Engineer: The target is the zebrafish 8-oxo-dGDP phosphatase NUDT18.

Target sequence: MDSQSSILEENLEKILRGEGLEFDSVAEQVDPVTLRKNVCYIVGAVIFNSKEEVLMVQEAKRECYGRWYLPAGRMEECESILEALQREVREEAGIDCQPITLLLVQEQGPRWVRFIFLAEETGGSLKTTAEADDESLQAHWWDRKSPLPLRAHDILSLIDAGLKYRRNPWFPVTQPVDFPCHVVCQRLFLTFISSRADADDRLWLLMSNNNTSHHPRLPIVVSFRTYISKAVSKLIEDCMPSSYISVHIRGILGVQHNGRIPGKTDGICFNTLVLLENTEEGAEIGSPPSLETDCYRWQEVTNQGLKAKIIERIKDGSVLPFQSL

Starting minibinder sequence: SEKVRITIIVEGSPEEIREFLKRVEEIARGLPLWVVRIREGNRVYIGITGDPEEVKKLAEEILRIARELGLKVEVEIEVEK

In silico complex, binder last:
């Protein structure tokens, strides 16, 4: 096994574990995003006590005054995503918390992203009405059965996801990792699986050519004035424009963000698991689609352990969910 | 020659999206068209690039299917050289 193959396999393992890789430069001329100018990141928390009651806060804002919601708020300058979560829970509910895992990432275009976490209480005291301020009026544990005037019902599925994950995790713990990024983008773990009745599946990954690195790298696509999920289409148009191509975003393997230098590190890189579906009739079974550029190549994953891990994640859907609103 | 790129954005329930994509695949078999979707999501992007007349015909068929299924639709059009 040569050192190039070993380095690639190690990097793929890191991504599968939700760790990160240093962010390489993107090929496109794209200005950095800036928090609170052209991107808005929201954090929200699902926290249960020993009775499986969920932490709720009573809204102080005029538009939703007196209605109840999960602890949630906008990320501020120079914060990590986890720091923002802990700050919001403390400010709105009076509770210190430790994040356990992301439960869901939601998008509305490239400018709005919400991170929902499962977390656990580690200290503090519930905010009372005597402590009411413009962040919240009070906080309570809700039994999820008693009538409660909710600000919105979207949180019910989030609470349910938190309960399910607590009882039986179906994807590995996935938390944001501390790597700087200047744009909103995806590093694509873009896969093709060939199946034959009389043999094991074969797995291919799309890799970038002609980079300045000493090792192969996964493609990166940058979001432009549209949904983050749509950005994969740019790569398809560049390298497979003459074919019928169907891609399925399976979910997120990891999230990279730093936030330390406003206007320079306010971006996010999503490490995204993507399956390319080949439905061409009469085509050779077991071959990925032809590429119409030499900017990319198909790389077969021949390490059996690594192949099995990747295929399992794809087929079982054991990845952090991603939702477009 | 001049080319057109059309992106059709479709939104509906997961069941409606599955039926929609099944019908789109039937009419698009062997044609250059891309689809991007999220697992169990409500939103799908479909793109076609090519000769304006050919793109128009295929897009009209896709839009007809979306309308028959009661789906929410947005269309983006770009002209290329």
């Amino acid at each position: 096994m040569d050192s190039q193959s070993s380095i690639l396999e190690e990097n793929l393992e890191k991504i599968l574990r939700g760790e990160g890789l240093e962010f390489d430069s993107v090929a496109e001329q794209v200005d950095p995003v800036t928090l609170r100018k052209n991107v808005c990141y929201i954090v929200g928390a699902v926290i249960f006590n020993s009775k499986e009651e969920v932490l709720m806060v009573q809204e102080a804002k005029r538009e939703c005054y007196g209605r109840w919601y999960l602890p949630a708020g906008r990320m501020e300058e120079c914060e990590s995503i986890l720091e923002a979560l802990q700050r919001e829970v403390r400010e709105e509910a009076g509770i210190d918390c430790q994040p356990i895992t992301l439960l869901l990432v939601q998008e509305q275009g490239p400018r709005w992203v919400r991170f929902i976490f499962l977390a656990e209480e580690t200290g503090g005291s519930l905010k009372t009405t005597a402590e009411a301020d413009d962040e919240s009026l009070q906080a309570h544990w809700w039994d999820r059965k008693s009538p409660l005037p909710l600000r919105a019902h979207d949180i019910l599925s989030l609470i349910d996801a938190g309960l399910k994950y607590r009882r039986n995790p179906w994807f590995p713990v996935t938390q944001p990792v501390d790597f700087p990024c200047h744009v909103v983008c995806q590093r694509l773990f873009l896969t093709f699986i060939s199946s034959r009745a009389d043999a094991d599946d074969r797995l291919w990954l799309l890799m970038s050519n002609n980079n300045t690195s000493h090792h192969p790298r996964l493609p990166i696509v940058v979001s432009f004035r549209t949904y983050i999920s749509k950005a994969v289409s740019k790569l398809i148009e560049d390298c497979m424009p003459s074919s019928y191509i169907s891609v399925h975003i399976r979910g997120i393997l990891g999230v990279q963000h730093n936030g330390r230098i406003p206007g320079k590190t306010d971006g996010i890189c999503f490490n995204t698991l993507v399956l390319l579906e080949n439905t061409e009739e009469g085509a050779e079974i077991g071959s990925p689609p032809s590429l119409e550029t030499d900017c990319y190549r198909w790389q077969e994953v021949t390490n059996q352990g690594l192949k099995a891990k990747i295929i399992e994640r794809i087929k079982d859907g054991s990845v952090l969910p991603f939702q477009s609103l | 020659s001049e080319k057109v790129r059309i992106t059709i954005i479709v939104e509906g329930s997961p069941e409606e999206i599955r039926e929609f994509l099944k019908r789109v695949e039937e009419i698009a078999r062997g044609l250059p068209l891309w689809v991007v979707r999220i697992r169990e999501g409500n939103r799908v992007y479909i793109g076609i690039t090519g000769d304006p007349e050919e793109v128009k015909k295929l897009a009209e068929e896709i839009l007809r299917i979306a309308r028959e299924l009661g789906l929410k639709v947005e269309v983006e059009i770009e002209v290329e050289k």

Analyst: All structures and outcomes here are computed predictions about the interface, not measurements.

Engineer: Binder Thr7 rests against target Lys230, and binder Arg29 forms a salt bridge with target Glu281. Before I order T7Q+R29M, is it expected to hurt binding?

Analyst: Yes, predicted binding suffers badly compared with the start. The binder cannot be placed reliably, so its new contacts are uncertain. Losing either interaction could matter, but the edits came together and neither can be singled out.

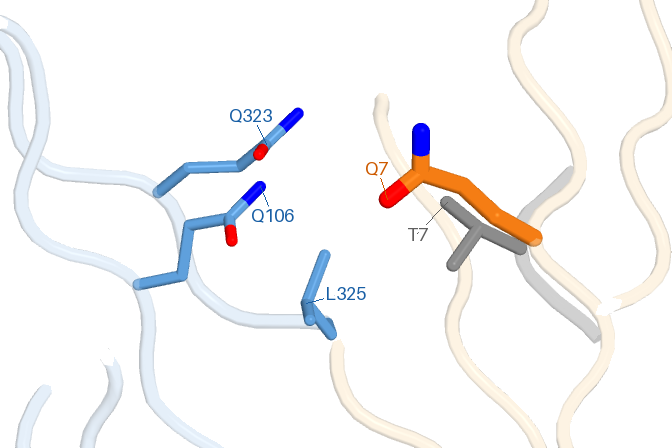
T7Q, with the old binder overlaid on the new pose, the old side chain in gray, the new in orange, and target Gln106, Gln323 and Leu325 in blue. Here and below, any dashes link polar atoms that lie close in one sampled model; some don't hold up in repeat predictions, and the text doesn't count them.

Engineer: Arg43, on the binder's third strand, lies against target Tyr227 and Ser324, hydrogen bonding to Tyr227 and the Leu325 backbone. Is R43A predicted to bind more tightly than the start?

Analyst: No, modelled binding is far weaker, and no dependable pose emerges. Alanine probably lacks the reach and hydrogen-bond donors this patch needs.

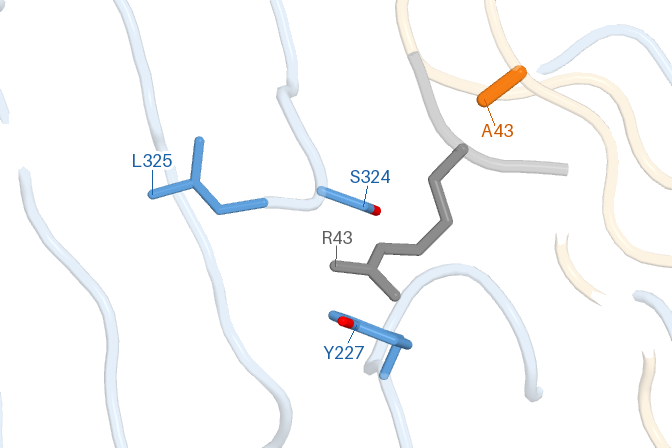
R43A beside target Tyr227, Ser324 and Leu325.

Engineer: Arg5, on the binder's first strand, leans on target Glu237 and forms a salt bridge with it. After R5T, is the binder expected to attach better?

Analyst: No, it is predicted to attach far less well, and its placement is uncertain. Short, neutral threonine cannot replace that charge pairing, which likely helps anchor the starting design.

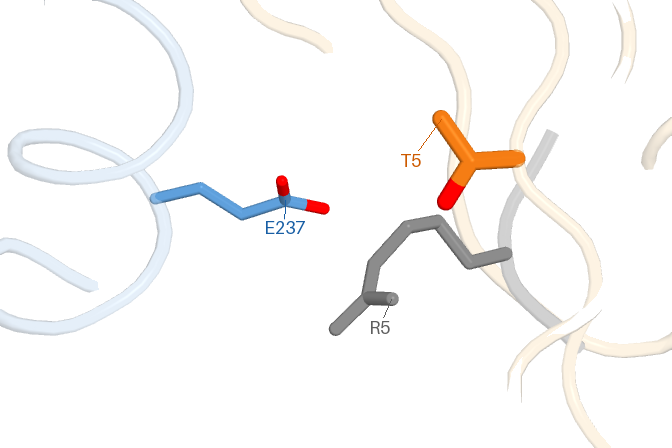
R5T beside target Glu237.

Engineer: Arg37, on the binder's second strand, contacts target His248 and makes backbone hydrogen bonds with target Val247 and Ile249. Where does R37Y land relative to the start?

Analyst: About on par in the predictions, so the start stays. The pose shifts: binder Tyr37 pairs its backbone with target Ile245 and Val247 and sits against Ser246. Binder Ile9 gains contact with target Tyr227, while binder Glu25 and Ala28 lose their packing against target Tyr244. The gains and losses may cancel.

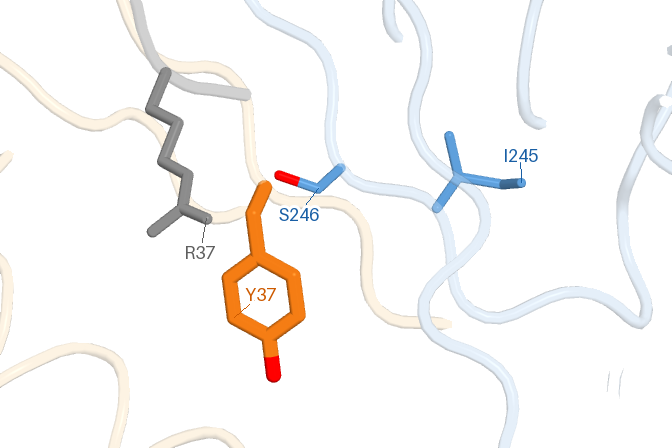
R37Y with target Ile245 and Ser246, the old binder overlaid on the new pose.

Engineer: Binder Trp34 covers target Lys230, Ser233, Ile236 and Glu237, hydrogen bonding to that glutamate. Binder Tyr45 contacts target Tyr227 and Lys230 and hydrogen bonds to Ser229. What's the verdict on W34Y+Y45E?

Analyst: Unfavourable, with far weaker predicted binding than the start and no trustworthy pose. Shrinking one aromatic side chain and replacing another with an acid may strip packing from the target helix, though their separate effects are unknown.

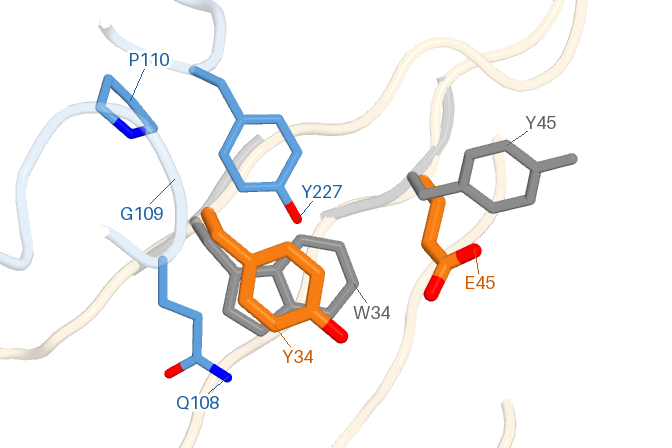
W34Y+Y45E with target Gln108, Gly109, Pro110 and Tyr227, the old binder overlaid on the new pose.

Engineer: So binder Arg29 still pairs with target Glu281, and binder Arg37 still lies along target Val247 to Ile249. Does R29K+R37V retain less predicted affinity than the start?

Analyst: No, it is predicted to hold more, and becomes the best design so far. The pose shifts, with binder Val37 against target Tyr244 and Ser246, its backbone bonded to Ile245 and Val247. Binder Lys29 only grazes target Tyr244 and Glu280. Binder Ile9 and Val36 gain packing against target Tyr227 and Ile236 respectively, while binder Pro32 and Leu33 lose contacts.

Valine favors strands and may suit this pairing. Tyrosine made the same backbone bonds without a gain, however, and neither edit can take the credit alone.

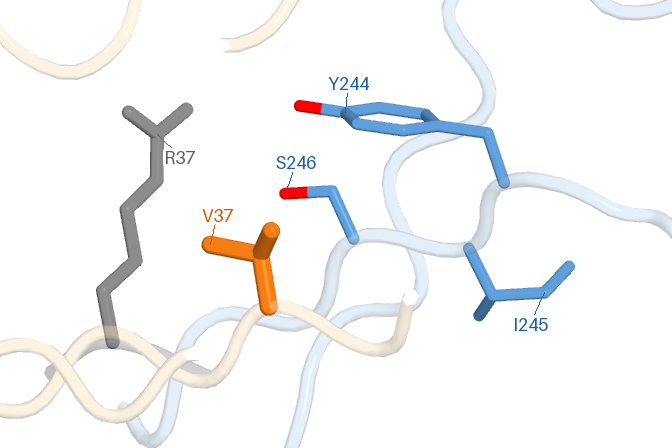
R37V with target Tyr244, Ile245 and Ser246, the old binder overlaid on the new pose.

Engineer: With both edits carried forward, Lys29 in the binder's loop brushes target Tyr244 and Glu280. Before K29T goes on the order sheet, is it predicted to hurt?

Analyst: Yes, computed binding suffers, so lysine stays. Binder Thr29 skims target Ser243 and Tyr244. Binder Ile9 loses its packing against target Tyr227, as does binder Glu40 against target Ile249 and Phe322. A long, positive side chain may better suit the acidic target loop nearby.

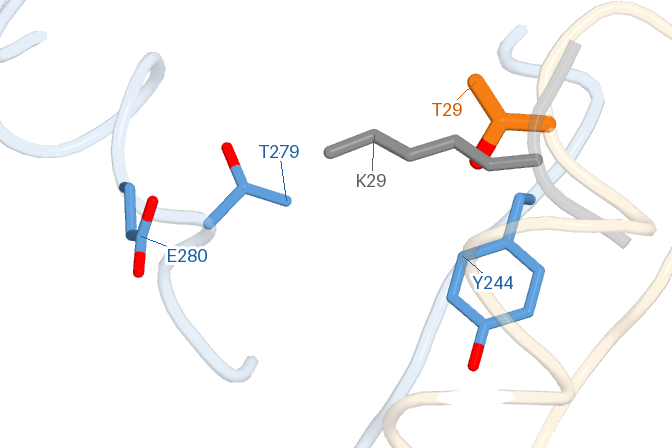
K29T beside target Tyr244, Thr279 and Glu280.

Engineer: Gly47, on the binder's third strand, has no consistent target contact. Is G47V modelled to bind more tightly than the best design so far?

Analyst: Yes, predicted binding is tighter, and the edit is kept. Binder Val47 reaches target Lys230 and Ser233. It probably fills space against that helix, and may also steady the strand better than flexible glycine.

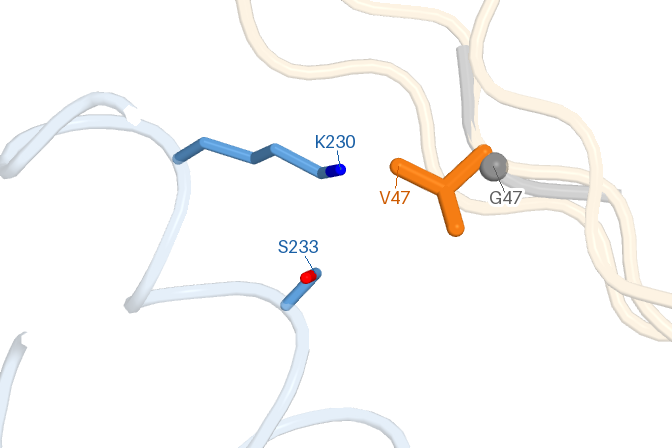
G47V beside target Lys230 and Ser233.

Engineer: Farther along that binder strand, Thr49 just reaches target Glu237. After T49A, is the binder expected to attach better?

Analyst: No, the prediction is about as before, so the edit is dropped. Binder Ala49 makes no lasting target contact, suggesting that threonine's light touch contributes little. Elsewhere, binder Lys29 gains a salt bridge with target Glu280, while binder Val35 loses its backbone bond to target Ser243.

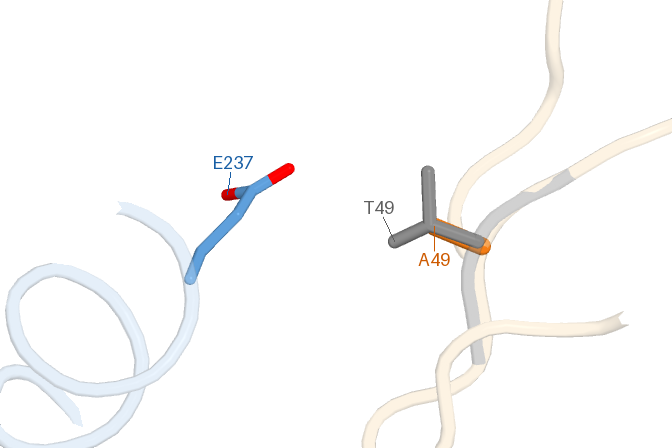
T49A beside target Glu237.

Engineer: Glu40, on the binder's second strand, hydrogen bonds to target Ser229 and Ser324 and contacts Ile249, Phe322 and Gln323, but sits near the target's like-charged Glu107. Where does E40I land relative to the best design so far?

Analyst: On par, as computed, so glutamate stays. Binder Ile40 nestles against target Ile249 and Phe322. Hydrophobic packing and relief from repulsion may offset the lost hydrogen bonds.

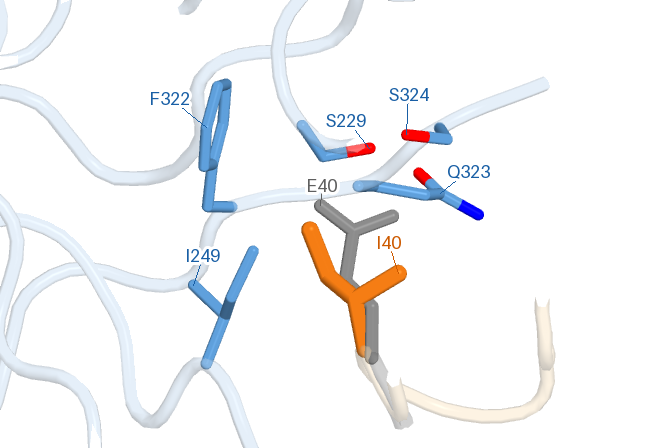
E40I beside target Ser229, Ile249, Phe322, Gln323 and Ser324.

Engineer: Binder Thr49 still makes only glancing contact with target Glu237. What's the verdict on T49K?

Analyst: Mildly favourable: predicted binding improves slightly, and the edit is carried forward. Binder Lys49 forms a salt bridge with target Glu237, although binder Val36 loses packing against target Ser233. Lysine's reach and charge, which threonine and alanine lack, likely explain the small gain.

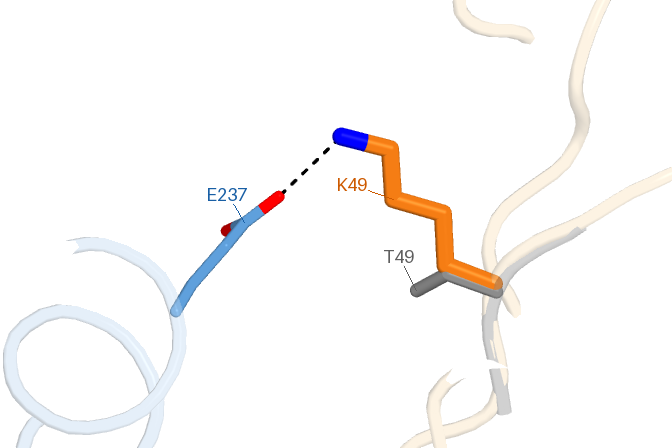
T49K beside target Glu237.

Engineer: Binder Trp34 now spans target Ser233, Ile236, Glu237 and Pro241 and hydrogen bonds to the Met240 backbone. Does W34I retain less modelled affinity than the best design so far?

Analyst: No, it is predicted to retain about the same, and tryptophan stays. Binder Ile34 still contacts target Glu237 and Pro241. Binder Lys49 loses its salt bridge, but binder Arg5 gains packing against target Glu237 and a hydrogen bond to Ser233. A smaller hydrophobic residue seems sufficient when its neighbours adjust.

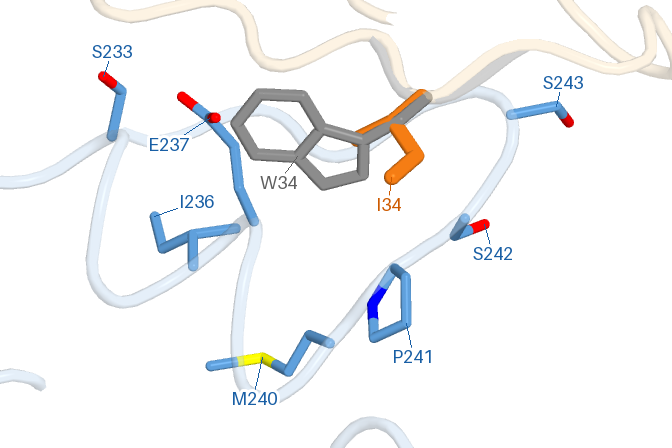
W34I with target residues including Ser233, Ile236, Glu237, Met240 and Pro241.

Engineer: Glu25, on the binder's first helix, rests against target Tyr244 and Thr279, close to the negative charge of Glu281. Before I order E25S, is it expected to hurt binding?

Analyst: No, it is essentially neutral in the predictions, and is not adopted. Binder Ser25 scarcely reaches target Tyr244, and binder Arg43 loses its contacts with target Tyr227. Reduced repulsion may balance those losses.

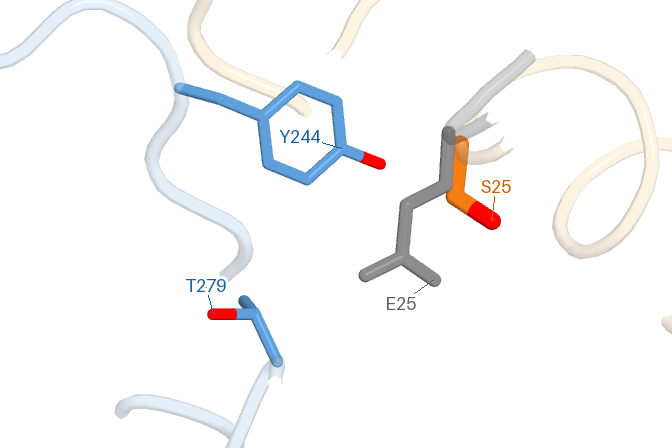
E25S beside target Tyr244 and Thr279.

Engineer: Val24, in the same binder helix, lightly touches target Tyr244. Is V24P predicted to bind more tightly than the best design so far?

Analyst: No, computed binding is weaker. Binder Pro24 has no stable target contact. Despite some gains elsewhere, binder Lys29, Val35 and Arg43 lose hydrogen bonds to target Thr279, Ser243 and Tyr227 respectively. Proline cannot donate a helical backbone hydrogen bond, so it probably distorts the helix and disturbs the fit.

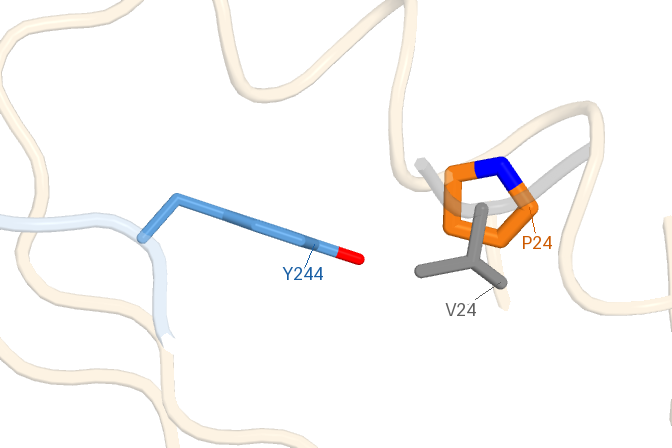
V24P beside target Tyr244.

Engineer: Which design is best overall?

Analyst: The one carrying R29K+R37V+G47V+T49K. It ranks far above the start, with a confidently predicted interface.

Its sequence: SEKVRITIIVEGSPEEIREFLKRVEEIAKGLPLWVVVIREGNRVYIVIKGDPEEVKKLAEEILRIARELGLKVEVEIEVEK

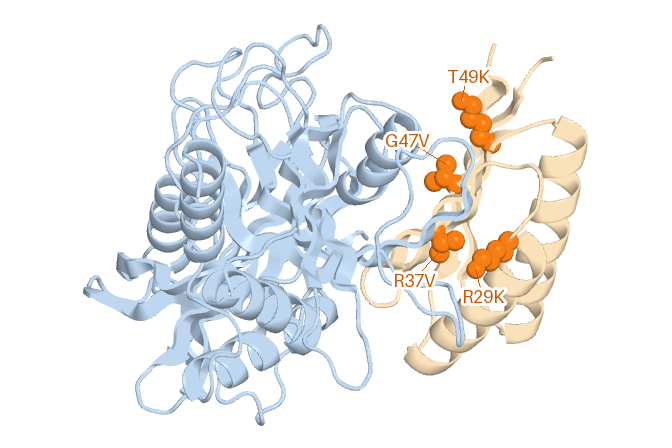
The whole final complex, with the target in pale blue, the binder in pale orange, and the side chains changed by R29K+R37V+G47V+T49K as orange spheres.

Engineer: What does this target want from a binder?

Analyst: The predictions favor a binder strand whose backbone, at positions 35, 37 and 39, pairs with the target strand from Ser243 to Ile249. Beside it, hydrophobic binder residues at 34, 36 and 38 cover the target helix, with tryptophan or isoleucine serving at 34. Valine is preferred to glycine at binder position 47, although its helix packing is not among the final model's main contacts.

They also favor binder Arg5 and, more modestly, Lys49 facing target Glu237, with binder Arg43 and Tyr45 around target Tyr227. Binder Val37 and Lys29 are favored as a pair, while positions 25 and 40 tolerate serine and isoleucine respectively.

In the binder, the predictions argue against shortening Arg5 or Arg43, placing threonine at 29, putting proline in the helix at 24, and the combinations T7Q+R29M and W34Y+Y45E.